# Shaping a minibinder for a Streptomyces recombinase-domain protein

The target is a resolvase/invertase-type recombinase catalytic domain-containing protein from Streptomyces.

Target sequence: MADLSFYISPLSEEIREEGRAQGRAQGRAQGRAQGRAQGRAQARAQNILIVLGARGIEITGATREKITTCTDSELSRQWLIRAVHATTAEEIFGAEDHPDR

Starting binder: MSKEELEARLDELDEKINDVSDAIDASPKASDGRTPEEKARSLKLILQLYDLWKESDEVEEALAAA

Folding the sequences together gives this model.
């Protein structure tokens, strides 16, 4: 739990939802008409990180990067449902991890 | 549905997604120990989030075709 509180500092910087949810409601309402798919991908990445955090799963920088750069909506949905069962962050990626990667 | 109606639906879904995500973030964590009821609620919230994402994808697809 102490490690999680230190880890929360980077997550708190990515928890733009407390401060940015306010800005999203006001400033981004207008921009959503033109960039909804991009905004949804970003919000989905944050949601996956929230789910993994709630499940107590450690997230490496590489894993965070992979989640935050994903724009494939079907893949992100697969990652979300796998996060229900995962014990490590790597388990949500599944078959993408080949032995010879 | 018109473009305006599809855009309004996406806004509704975004609001619901934010509410569900906030509920997950506020719920008891696995590391803190959870009752069976707390575990079931957390799972239900995650499944709700999944369903909302799926509907959002469908509406976005319809909007792109409009």
């Amino acid at each position: 739990m102490a490690d999680l509180s230190f880890y929360i500092s980077p997550l708190s910087e990515e928890i733009r939802e407390e401060g940015r949810a306010q800005g999203r409601a006001q400033g981004r309402a207008q921009g959503r008409a033109q960039g909804r798919a991009q905004g949804r991908a970003q919000a989905r990445a944050q949601n996956i990180l929230i789910v993994l955090g709630a499940r107590g799963i450690e997230i490496t920088g590489a894993t965070r990067e992979k989640i935050t750069t994903c724009t494939d909506s079907e893949l992100s949905r697969q990652w979300l449902i796998r996060a229900v069962h995962a014990t490590t962050a790597e388990e949500i990626f599944g078959a993408e991890d080949h032995p010879d990667r | 549905m018109s473009k305006e109606e599809l855009e309004a639906r996406l806004d509704e879904l975004d609001e619901k997604i934010n509410d569900v995500s906030d509920a997950i973030d506020a719920s008891p964590k696995a590391s803190d120990g959870r009752t069976p009821e707390e575990k079931a609620r957390s799972l239900k919230l995650i499944l709700q989030l999944y369903d909302l994402w799926k509907e959002s994808d469908e509406v976005e697809e319809a909007l792109a075709a409009a």

All structures and changes in binding described here are computed predictions, untested by experiment.

## The two helices and their connecting loop

What does Leu49→Met + Tyr50→Glu + Lys54→Tyr do to the binder? Leu49 rests on target Asn47 and Leu80, Tyr50 on target Arg77, Leu80 and Ile81, and Lys54 grazes that arginine.

Prediction: Binding becomes far less likely. The binder shifts, with Met49 meeting target Arg28, Glu50 pairing with target Arg44, and Tyr54 free. A charge may suit Tyr50's largely hydrophobic patch poorly.

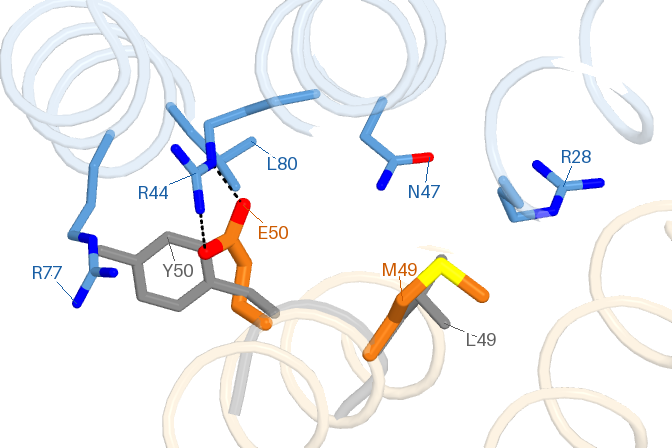
Tyr50→Glu + Leu49→Met in the shifted pose near target Arg28, Arg44 and Leu80, with old side chains gray, new ones orange and target residues blue. These views use one predicted model apiece and draw its polar contacts as dashes; the description keeps to bonds found in a majority of the models.

Does Arg34→Gln matter, when this loop arginine has no lasting target contact?

Prediction: The variant is far less likely to bind, by the model, and cannot be placed reliably. The contacts do not explain why.

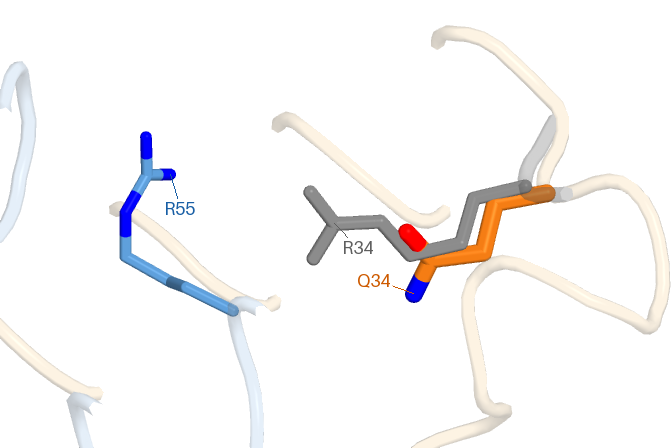
Arg34→Gln on the earlier pose, near target Arg55.

What about Ala26→Met, at a first-helix position that also lacks a steady partner?

Prediction: Binding is about as likely as before. Methionine finds no partner either, and the starting design stays.

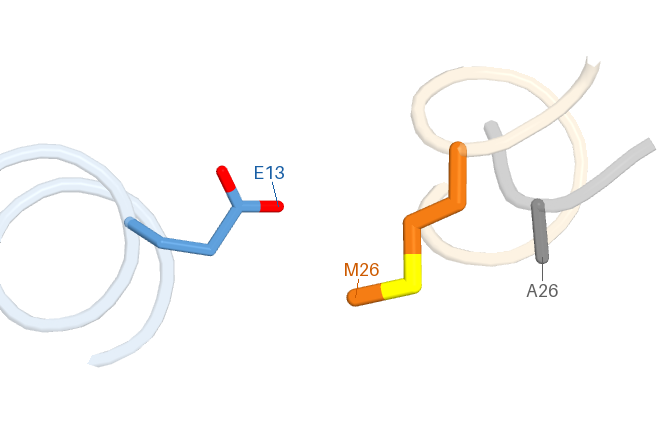
Ala26→Met, with target Glu13.

How does Asp22→Glu + Ile24→Met + Asp57→Glu fare? Asp22 is free, Ile24 lies against target Ile50 and Val51, and Asp57 forms salt bridges with target Arg40, Arg44 and Arg77.

Prediction: This variant is much less likely to bind. Glu22 stays free, Met24 loses target Ile50, and Glu57 touches target Ser73 but loses Arg40. The longer side chains may fit poorly despite their similar chemistry.

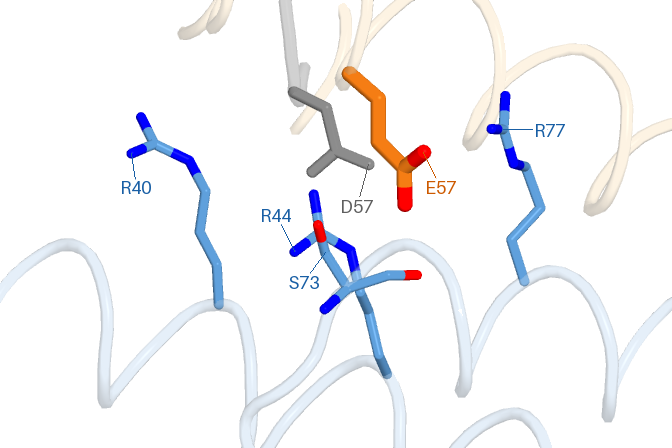
Asp57→Glu among target Arg40, Arg44, Ser73 and Arg77.

What follows from Ser42→Val + Leu43→Lys + Gln48→Glu? Only Leu43 reaches the target, brushing Val84.

Prediction: Binding is more likely, making this the best design so far. Val42 grazes target Ala54 and Arg55, while Glu48 stays free. Lys43 leans on target Val84, perhaps through its hydrocarbon stem, despite the like charge of nearby Arg55. Binder Glu7 gains a salt bridge to target Arg36. No single swap can take the credit.

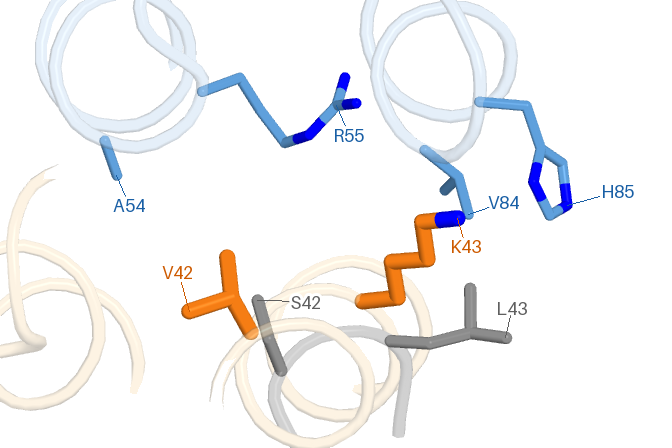
Leu43→Lys + Ser42→Val near target Ala54, Arg55 and Val84.

## Around target Asn47 and Ile50

Building on that design, what does Leu10→Phe + Ser21→Phe + Ile24→Gln do? Leu10 touches target Arg36, Ser21 hydrogen-bonds to target Asn47, and Ile24 covers target Ile50 and Val51.

Prediction: Binding is far less likely, and no dependable pose emerges. Bulk at 21 or polarity at 24 could be responsible.

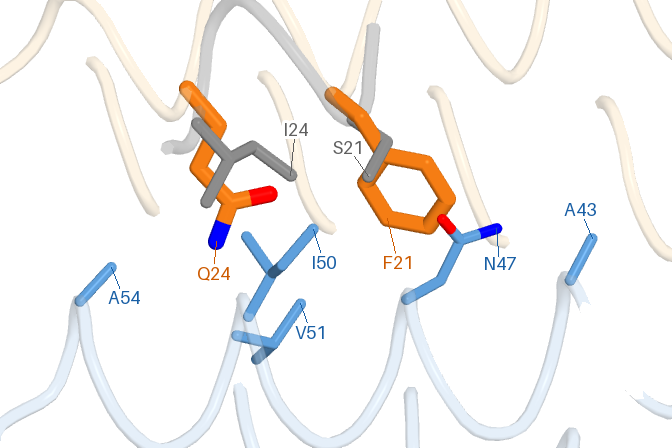
Ser21→Phe + Ile24→Gln on the earlier pose, near target Asn47, Ile50 and Val51.

And Ser21→Gln alone, replacing that hydrogen-bond partner of target Asn47?

Prediction: This too is far less likely to bind, with no settled placement. Glutamine can also form hydrogen bonds, so size is the likelier problem.

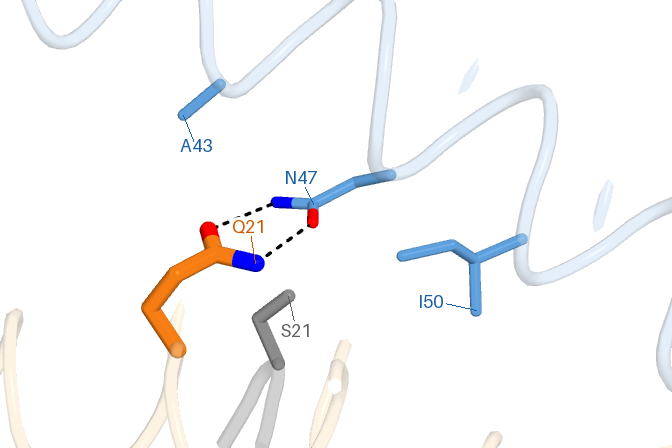
Ser21→Gln beside target Ala43, Asn47 and Ile50.

What comes of Asp25→Ile + Lys54→Glu + Ser56→Ala? Asp25 rests on target Ile50, Lys54 skims target Arg77, and Ser56 hydrogen-bonds to target Arg40.

Prediction: By the model, binding is less likely. The first two contacts persist, but alanine lacks serine's bonding hydroxyl, and binder Glu7 loses its salt bridge. Both losses may contribute.

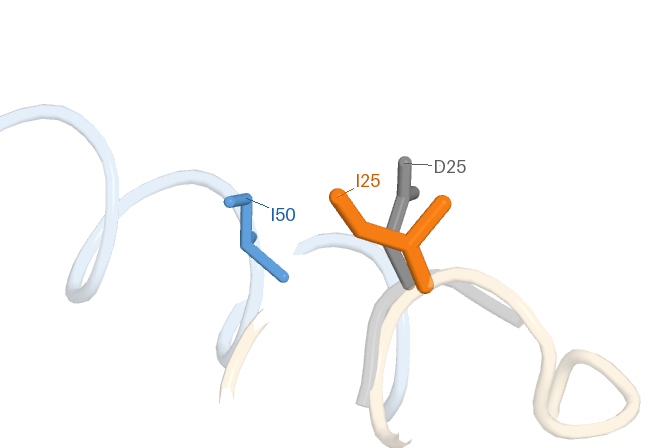
Asp25→Ile against target Ile50.

Suppose the variant is Asp25→Ile + Arg34→Phe + Leu47→Tyr instead? Asp25 meets target Ile50, and Leu47 target Val84. In this design, Arg34 hydrogen-bonds to the target's Ala54 backbone, near Arg55.

Prediction: Binding is much less likely. Ile25 keeps its contact, Phe34 loses the hydrogen bond, and Tyr47 moves to target Ile81 and Arg101. Its ring may disturb neighboring packing, since binder Tyr50 leaves target Leu80.

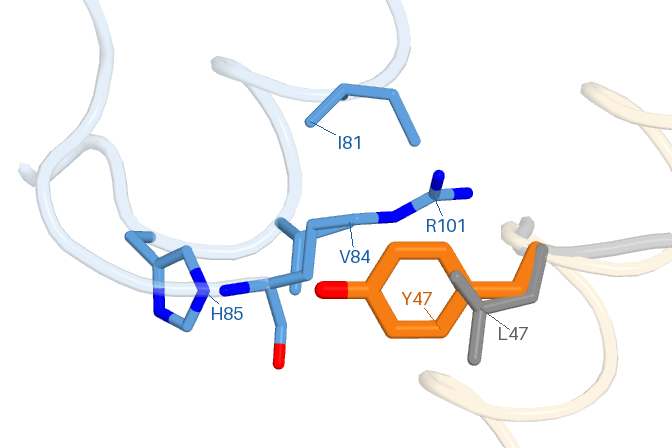
Leu47→Tyr near target Ile81, Val84 and Arg101.

How does Ala26→Met fare in the best design so far, where Ala26 still has no steady partner?

Prediction: This time binding is more likely, and the swap is kept. Met26 makes no lasting target contact, so the gain is unexplained, but a swap's effect can evidently depend on the surrounding sequence.

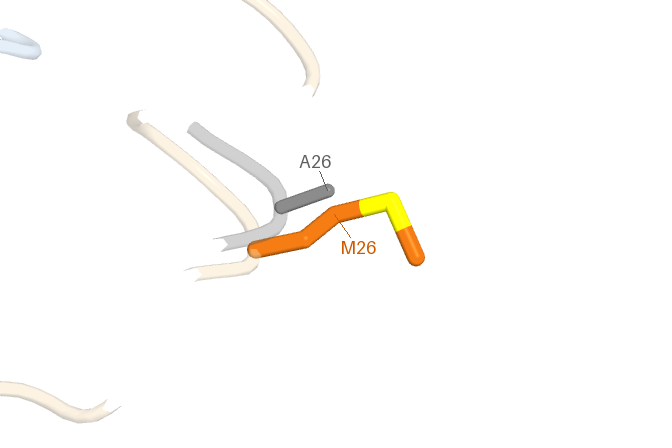
Ala26→Met, with no target residue close enough to draw.

## The middle of the second helix

What happens with Leu10→Phe + Leu47→Met + Leu49→Pro? These leucines touch target Arg36, Val84 and Asn47, respectively.

Prediction: The variant is far less likely to bind. The pose shifts, putting the new residues on target Arg40, Val84 and Leu80, in that order. Proline lacks a backbone amide hydrogen and may distort the helix.

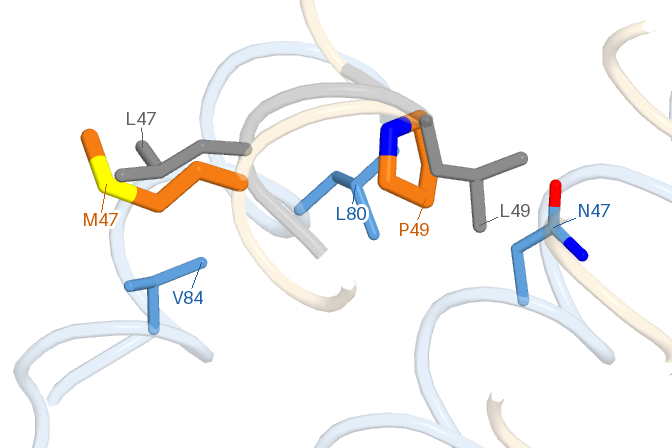
Leu49→Pro + Leu47→Met in the shifted pose, near target Asn47, Leu80 and Val84.

What of Ala30→Ile + Arg34→Lys + Leu49→Glu? Ala30 brushes target Ala54, Arg55 and Gly56, Arg34 bonds to the target's Ala54 backbone, and Leu49 lies on target Asn47.

Prediction: Binding becomes much less likely, and the pose is uncertain. A crowded loop or a partly buried charge at 49 could explain it.

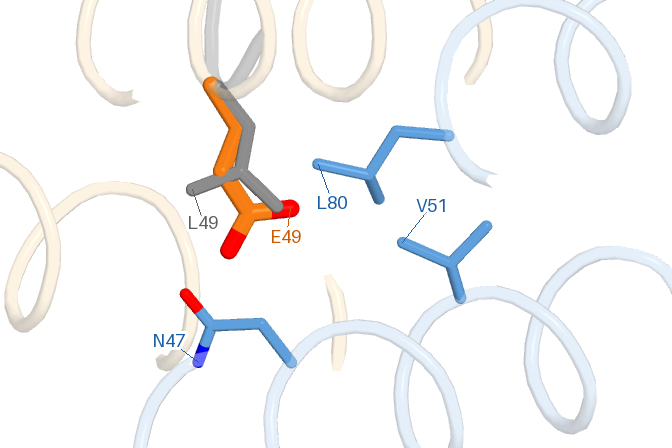
Leu49→Glu on the earlier pose, near target Asn47, Val51 and Leu80.

Where does Leu49→Arg + Tyr50→Leu + Lys54→Ser lead? Leu49 meets target Asn47, Tyr50 covers target Arg77 and Ile81, and Lys54 just reaches that arginine.

Prediction: Again binding is far less likely, without a reliable pose. Every variant replacing Leu49 fares badly, suggesting that leucine fits closely here, although none changes it alone.

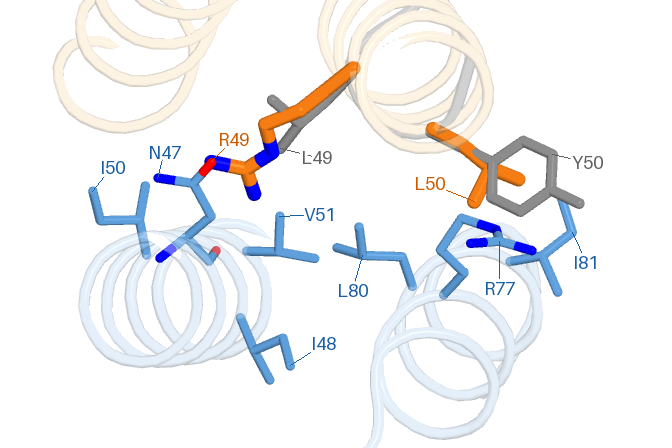
Tyr50→Leu + Leu49→Arg on the earlier pose, near target Asn47, Arg77, Leu80 and Ile81.

## The target's arginine cluster and valine patch

What is the effect of Lys3→Ala + Arg34→Gln + Glu60→Tyr? Lys3 is free, Arg34 bonds to target Ala54 near Arg55, and Glu60 rests on target Arg40.

Prediction: The variant is more likely to bind, by the model, and all three swaps carry forward. Ala3 stays free, Tyr60 spans target Arg36 and Arg40, and Gln34 only grazes target Ala54, while binder Ala30 regains a backbone hydrogen bond to that alanine. Aromatic packing against arginines and less repulsion from target Arg55 may both help, though Arg34→Gln alone sharply hurts the starting design.

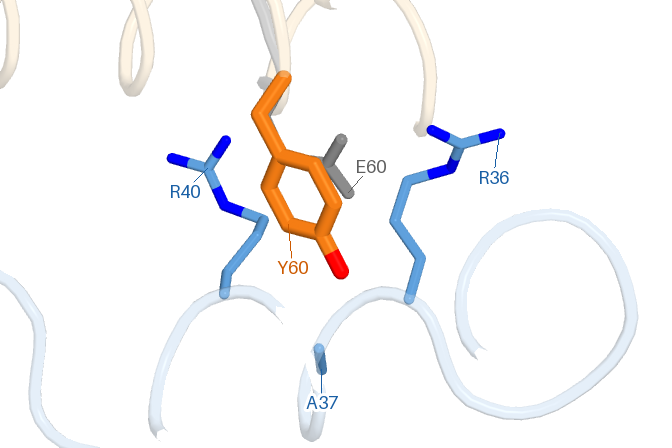
Glu60→Tyr in the new pose, near target Arg36, Ala37 and Arg40.

From there, what does Leu10→Arg + Ile46→Tyr + Tyr60→Gln do? Leu10 brushes target Arg36 and Arg40, Tyr60 lies against both, and Ile46 nestles among target Val51, Arg55, Leu80 and Val84.

Prediction: Binding is less likely. Tyr46 trades target Leu80 for Ala54, Gln60 retains only target Arg40, and several first-helix contacts disappear. Arg10 sits near target Arg36, so repulsion may contribute.

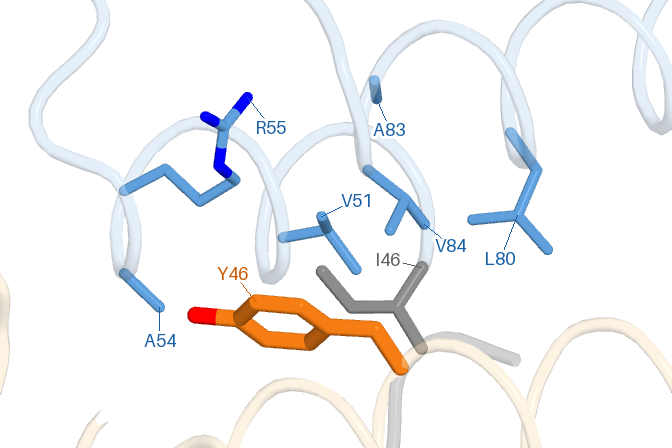
Ile46→Tyr among target Val51, Ala54, Arg55 and Val84.

How about Asp22→Ala + Ile46→Phe + Tyr60→Glu? Asp22 is free, while Ile46 and Tyr60 hold those same valine and arginine patches.

Prediction: Binding is about equally likely, and nothing is kept. Phe46 contacts what Tyr46 does, and Glu60 touches only target Arg40. New contacts from binder Trp53 and Ser56 to that arginine may offset first-helix losses, including Ser21's hydrogen bond.

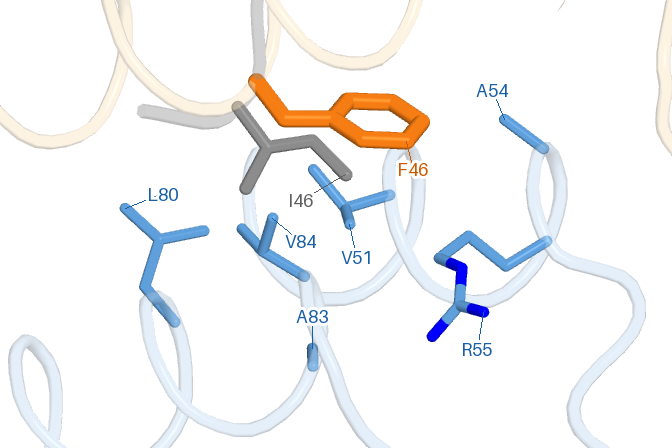
Ile46→Phe among target Val51, Ala54, Arg55 and Val84.

What results from Ile46→Gln + Trp53→His + Ser56→Trp? Ile46 occupies the valine patch, and Ser56 bonds to target Arg40. Trp53 sits among target Arg44, Asn47, Ile48, Ser76, Arg77 and Leu80, hydrogen-bonding to the asparagine.

Prediction: The likelihood of binding hardly changes, and the swaps are dropped. Gln46 keeps both valines, His53 hydrogen-bonds to target Arg44 and Asn47, and Trp56 covers target Arg36 and Arg40. These contacts, with new salt bridges from binder Asp11 and Asp14, may compensate for the smaller ring at 53.

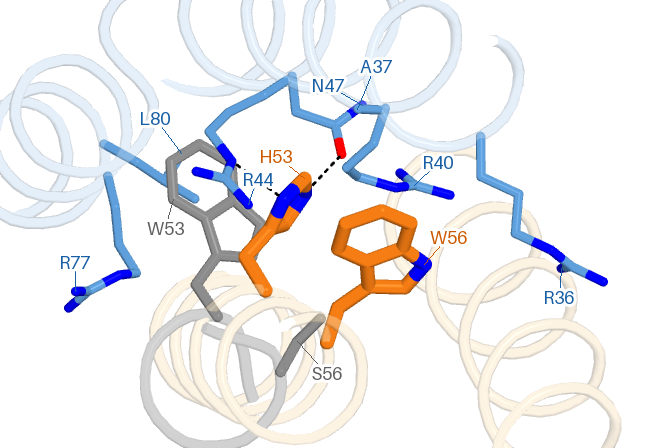
Trp53→His + Ser56→Trp near target Arg36, Arg40, Arg44 and Asn47.

And Asp14→Arg + Met26→Tyr + Tyr60→Trp? Only Tyr60 steadily touches the target, at Arg36 and Arg40.

Prediction: Binding is about as likely, so the best design so far stands. Trp60 adds target Ala37, Tyr26 stays free, and Arg14 approaches target Arg36. Extra packing and charge repulsion may cancel.

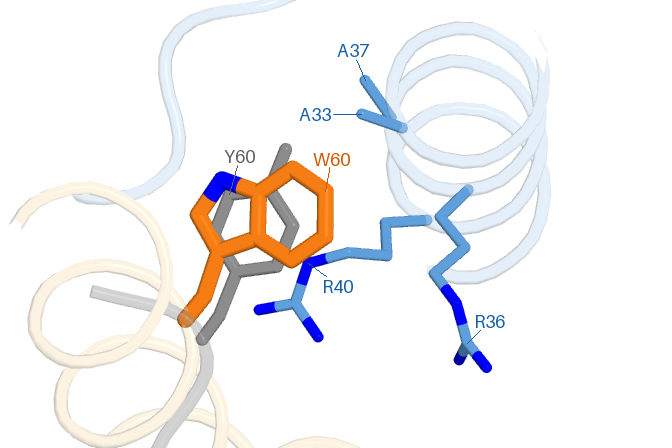
Tyr60→Trp near target Arg36, Ala37 and Arg40.

## The whole interface

The best design overall carries Lys3→Ala + Ala26→Met + Arg34→Gln + Ser42→Val + Leu43→Lys + Gln48→Glu + Glu60→Tyr. By the model, it is far more likely to bind than the start, and its interface is confidently placed.

Final binder: MSAEELEARLDELDEKINDVSDAIDMSPKASDGQTPEEKARVKKLILELYDLWKESDEVYEALAAA

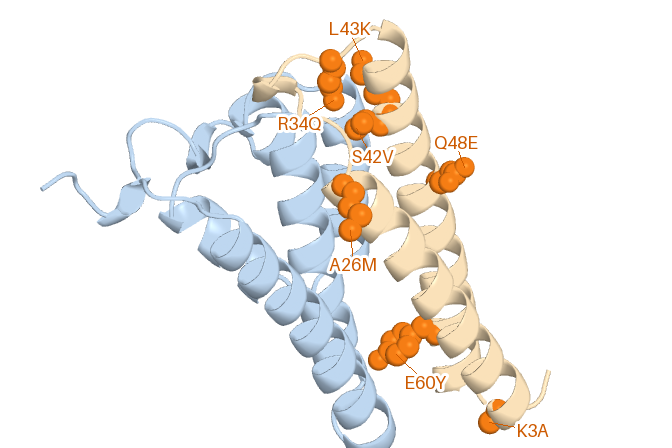
The final complex, with the target pale blue, the binder pale orange and changed side chains as orange spheres.

The predictions favor a hydrophobic center, with binder Ile46, Leu47, Leu49, Tyr50 and Trp53 covering target Val51, Leu80, Ile81 and Val84. Alongside it, they favor a small serine at 21 facing target Asn47, and isoleucine at 24 against target Ile50 and Val51. The target's arginines appear to suit acids, as at binder Glu7 and Asp57, and a hydrogen-bonding or aromatic side chain at 56. A ring at 60 fits but is not essential, and 46 and 53 tolerate some replacements in combination with other swaps.

The clearest thing to avoid is a larger residue at 21. Combined swaps also argue, less firmly, against replacing Leu49 or Tyr50, lengthening Asp57, or adding positive charge near target Arg36. Swaps at binder positions 26 and 34 need judging afresh in each design.